A binder to this site on the PemK-like addiction module toxin from Lactobacillaceae faces mixed chemistry: strands bearing aliphatic and aromatic side chains lie alongside basic residues and exposed backbone groups. The starting design is a 70-residue minibinder that meets this surface with two helices. All structures and changes in binding described here come from computation, not experiment.

Target sequence: MRTNDLVSLYVSFVETNGGKSRPVLIRRVSEQKVEAFKITSQYEKKSAYIKQQYYPIQDWQSAGLKKPSWVDLGNIYRFPKAGLNFKEIGHLSKLDQNKISDFTLDLKSKRRGKGQKIIQQRSSKRKHKEFKNS

Starting design: SNNLTPQEMNEFLEDLWPDMIGFLNREARSTIKEYGLGEDGERQVRAFFKKVRESFSAAILKKQLSLLDD

Predicted starting complex, target first:
Amino acid sequence: MRTNDLVSLYVSFVETNGGKSRPVLIRRVSEQKVEAFKITSQYEKKSAYIKQQYYPIQDWQSAGLKKPSWVDLGNIYRFPKAGLNFKEIGHLSKLDQNKISDFTLDLKSKRRGKGQKIIQQRSSKRKHKEFKNS
Amino acid sequence: SNNLTPQEMNEFLEDLWPDMIGFLNREARSTIKEYGLGEDGERQVRAFFKKVRESFSAAILKKQLSLLDD
């Protein structure tokens, strides 16, 4: 699987026949990790804030999807590659690749400049992890 | 009332995974050094920690994948 592939993810010991479909858009595959965005058809019930980060896939049929779907560009997931399996769905059209690039830049522009809260949150996580390891 | 949201749970798991893998790798190296293990002993310890890392990674994956469900 490669950047801009659409795949359904599952854990190696769980059969796909009885499992839920978990479609993702592959952003990057490295030696130890898979980075991906969630794909969902559940858009209408989301809050206005969440809808701001949902990209409507234009060419969803040619990408191999069975229904209109969105990419959640506000959350990237980084999965351990060991034990991860996938089933190929398709590949993102060039139109959607270009539009996602533009959408991502616009989203970052709207949400720029509040890094102090992120730094504080990470410090709290470090203290939390030190406590757990003792 | 203080439940983790799916986003907060994902962020926790993203941070936990590399930290725990790093810890397990350091413990394997420490054990090999502490006991002065030879080639067979090193292989034995590394095989055990490999199984532990795989089991931990599978648990992380299982939880992260469940967060993709609506």

Each mutant is made from, and compared with, the best design so far, called the reference. Mutations always name binder residues.

L65E replaces a helix 2 leucine that rests against target L9, Y10, R22 and F79. The mutant is predicted to bind far more weakly. It cannot be placed reliably on the target, probably because a carboxylate is costly to bury in this largely nonpolar patch.

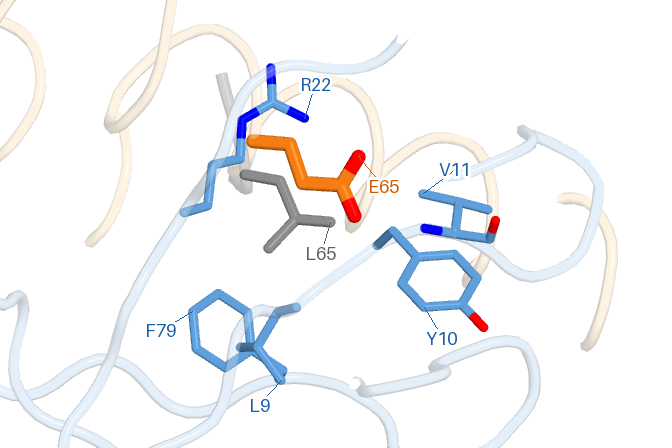
L65E is overlaid on the reference pose, with the old side chain gray, the new one orange, and target L9, Y10, R22 and F79 blue. Each close-up shows one of several predicted models, with close polar atoms joined by dashes; the text counts only contacts that most of the models share.

E14Y, in helix 1, removes a glutamate that forms a salt bridge with target R78 and a hydrogen bond to its backbone. The modelled interaction gets stronger, and the mutant becomes the reference. In a shifted pose, the tyrosine contacts target K33, R78, F79 and P80, while binder N10 takes over the bond to the R78 backbone. Broader packing appears to outweigh the lost charge pair.

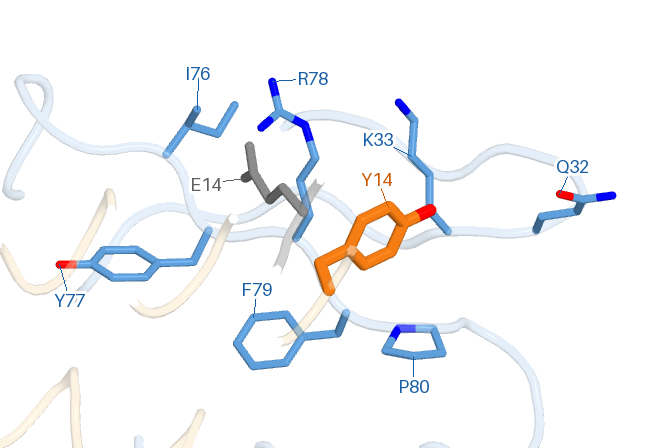
E14Y is shown with target K33, R78, F79 and P80.

S55G alters a helix 2 serine with no stable target contact. Predicted binding is about the same. Glycine also stays clear of the target.

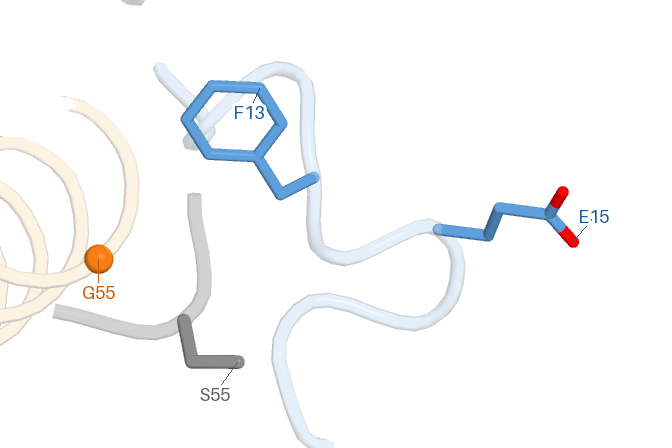
S55G is shown with target F13 and E15.

L65G removes the side chain that now lies against target L9, Y10 and F79. This mutant is expected to be a much weaker binder. No dependable pose emerges. Together with L65E, this suggests that the patch needs nonpolar bulk, and that avoiding charge is not enough.

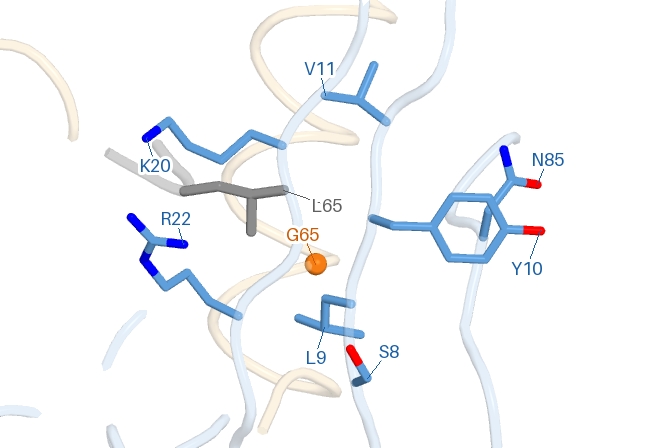
L65G is overlaid on the reference pose beside target L9, Y10 and R22.

R26Y replaces a helix 1 arginine that only grazes target N133. The modelled interaction gets far weaker. The binder's placement becomes uncertain, which so marginal a contact does not explain.

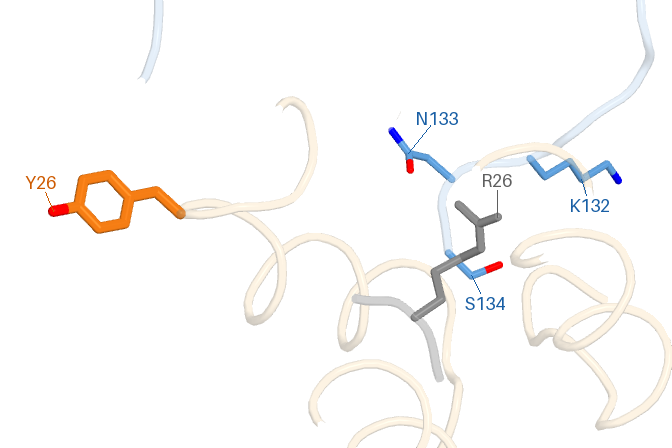
R26Y is overlaid on the reference pose near target K132, N133 and S134.

E8R reverses the charge of a helix 1 glutamate paired with target R122. Expected affinity is essentially unchanged. The arginine finds no lasting partner, so the salt bridge seems dispensable.

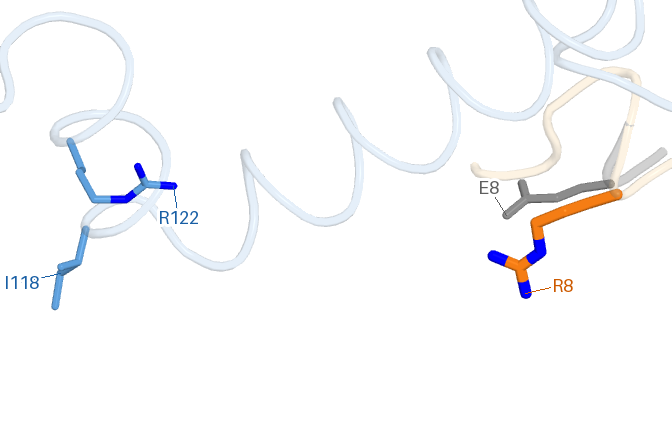
E8R is shown with target I118 and R122.

F12I exchanges a helix 1 ring lying against target R126 for a branched side chain. The mutant is predicted to bind about as tightly as the reference. Isoleucine makes no stable contact, and binder L65 loses touch with target F79, apparently at little cost.

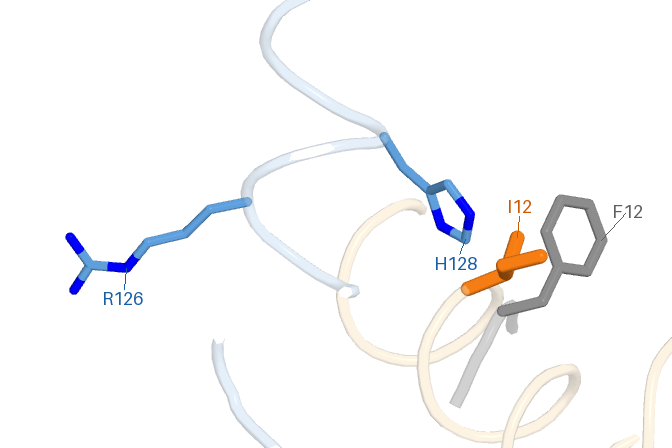
F12I is shown with target R126 and H128.

S57T adds a methyl group to a helix 2 serine that has no persistent target contact in the reference. The mutant is predicted to bind far more tightly, and S57T is carried forward with E14Y. Threonine brushes target F13 and A82. It may help fill a nonpolar gap, although such light contacts do not account for the size of the gain.

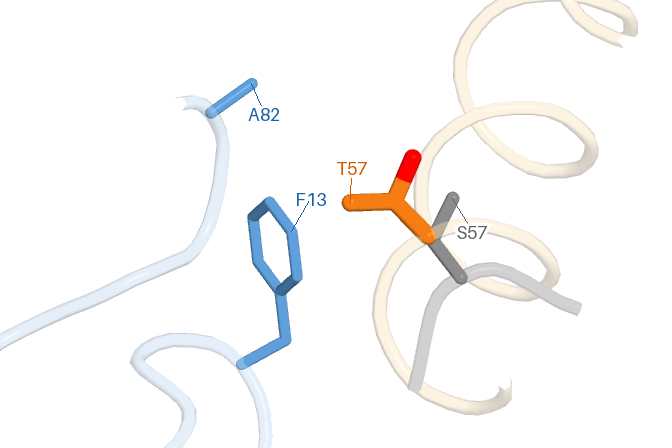
S57T is shown with target F13 and A82.

D69S, in the binder's terminal loop, removes an aspartate that pairs with target R22 and bonds through its backbone to target K38. The modelled interaction holds roughly level. Serine only skims R22, but binder L65 gains a backbone hydrogen bond to that arginine and binder L68 meets K38, which may compensate.

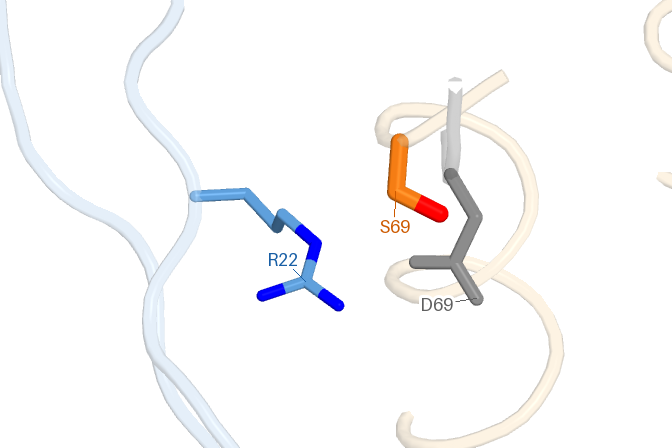
D69S is shown with target R22.

N10L replaces the helix 1 asparagine that touches target Y77 and bonds to the backbone of target R78. A much weaker binder is expected. Leucine makes no lasting contact and the pose shifts: binder Q7 leaves target N75 and I76 for Y77 and R78, and binder Y14 loses target K33. A bulkier, nonpolar group may fit poorly beside this strand's polar backbone.

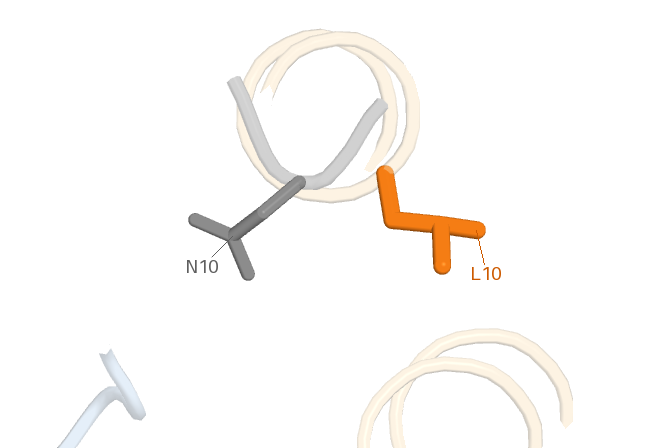
N10L is shown with the old binder overlaid on the new pose and no target residue close enough to draw.

E54I changes a helix 2 glutamate that leans on target F13. Predicted binding hardly moves. Isoleucine does not keep the contact, and binder W17 loses target A82, suggesting that neither contact contributes much.

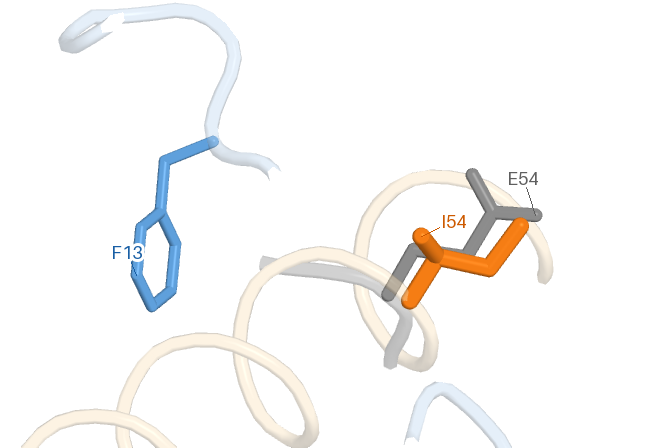
E54I is shown with target F13.

Q64Y replaces a helix 2 glutamine that hydrogen-bonds to the backbone of target R78 and sits against target F79. The mutant is predicted to bind much more weakly. Tyrosine contacts target F79 and P80, but the hydrogen bond is gone, and binder L61 loses F79 while binder L68 gains it. Ring packing seems a poor substitute for satisfying the strand's backbone.

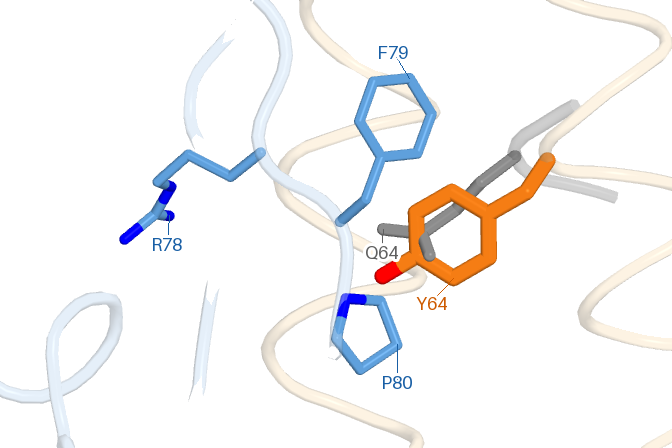
Q64Y is shown with target R78, F79 and P80.

S55D puts a negative charge in place of the helix 2 serine that lies clear of the target. The modelled interaction is about as strong as before. Aspartate, like glycine, finds no partner, consistent with a position outside the interface.

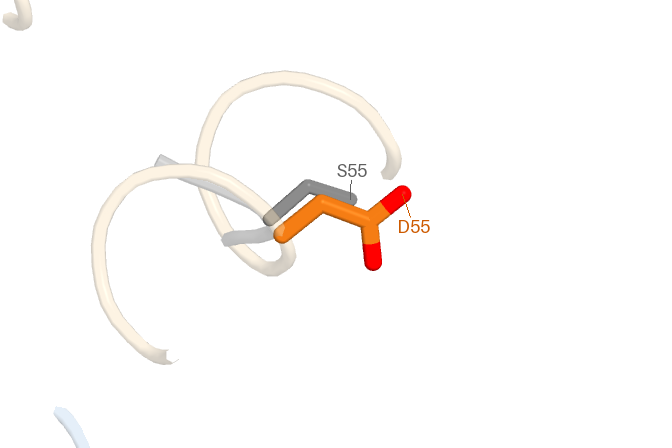
S55D is shown with no target residue close enough to draw.

D15A removes a helix 1 carboxylate that has no consistent target partner. The mutant is expected to be a comparable binder. Alanine makes no stable contact either, so the interface probably gains and loses little.

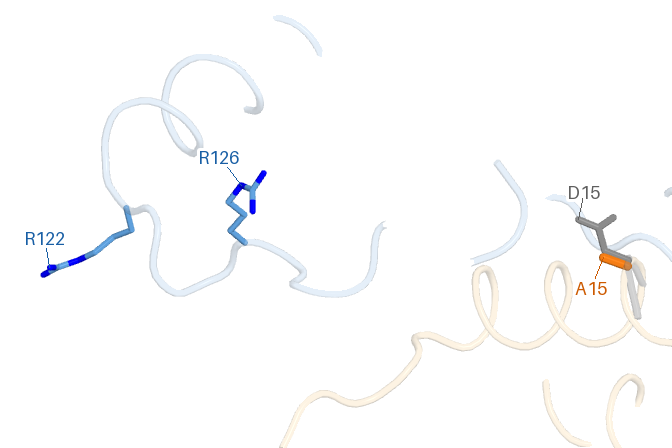
D15A is shown with target R122 and R126.

E11W swaps a helix 1 glutamate, salt-bridged to target R78, for a large aromatic residue. Predicted affinity stays much the same. Tryptophan lies against R78 and bonds to the backbone of target I76. Elsewhere, binder P6, N10 and L65 gain contacts while W17 and L61 lose some, and the changes plausibly cancel.

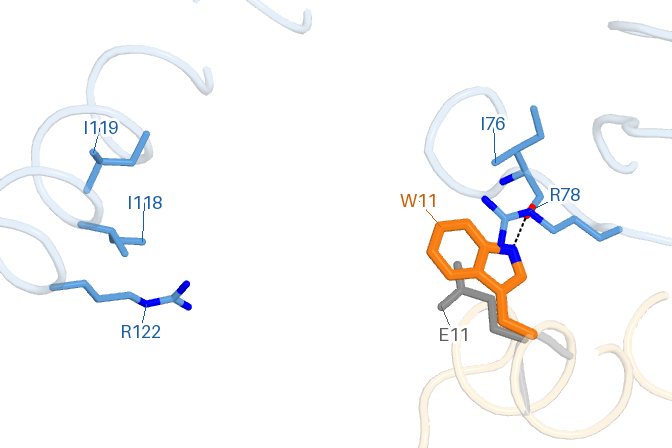
E11W is shown with target I76, R78 and R122.

N10S shortens the asparagine that contacts target Y77 and the backbone of target R78. This mutant is expected to be a stronger binder and becomes the reference. Serine keeps the Y77 contact without the hydrogen bond, and binder Q7 now also reaches Y77. That bond is therefore unlikely to be essential. Taken with N10L, the result suggests that a small polar residue lets helix 1 settle against the strand.

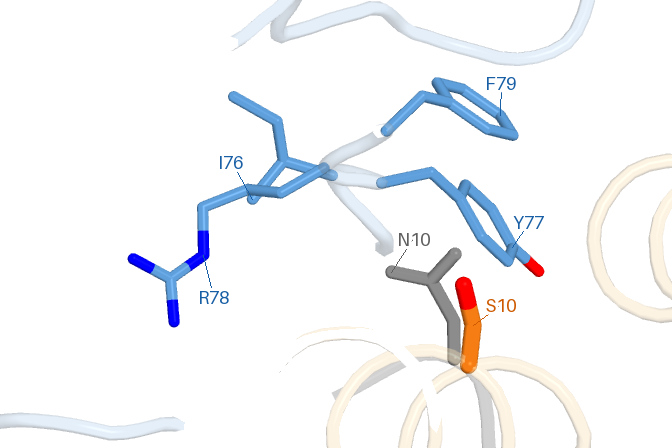
N10S is shown with target I76, Y77, R78 and F79.

Y14W enlarges the ring that spans target K33, R78, F79 and P80. The modelled interaction gets much weaker. The pose shifts and tryptophan retains only P80, so the indole probably does not fit the space that tyrosine occupies.

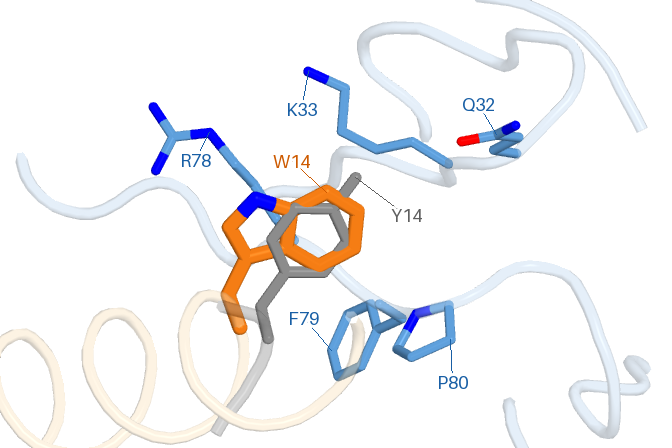
Y14W is shown with target K33, R78, F79 and P80.

The best design of the series is N10S+E14Y+S57T, which is predicted to bind far more tightly than the start and has a confidently modelled interface.

Final design: SNNLTPQEMSEFLYDLWPDMIGFLNREARSTIKEYGLGEDGERQVRAFFKKVRESFTAAILKKQLSLLDD

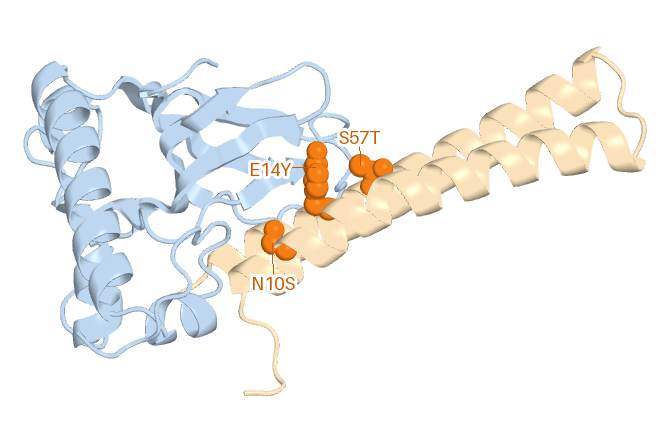
The final complex shows the target in pale blue, the binder in pale orange, and the side chains of N10S+E14Y+S57T as orange spheres.

The predictions favor a binder that covers the target's nonpolar strand surface with closely fitted side chains. On helix 2, leucine at position 65 lies over target L9, Y10 and F79, threonine at 57 meets target F13, and glutamine at 64 bonds to the backbone of target R78. On helix 1, they favor tyrosine at 14, across target K33 and R78 to P80, and a small polar serine at 10, beside target Y77. Binder W17, L61 and L68 extend the packing, and binder D70 pairs with target K38 and K46, although no mutant tests these positions.

Binder positions 8, 11, 12, 15, 54, 55 and 69 tolerate the substitutions tried, and the individual salt bridges tested appear replaceable. The predictions argue against a negative charge or a missing side chain at 65, leucine at 10, tryptophan at 14, tyrosine at 64 and, for reasons the contacts leave unclear, tyrosine at 26.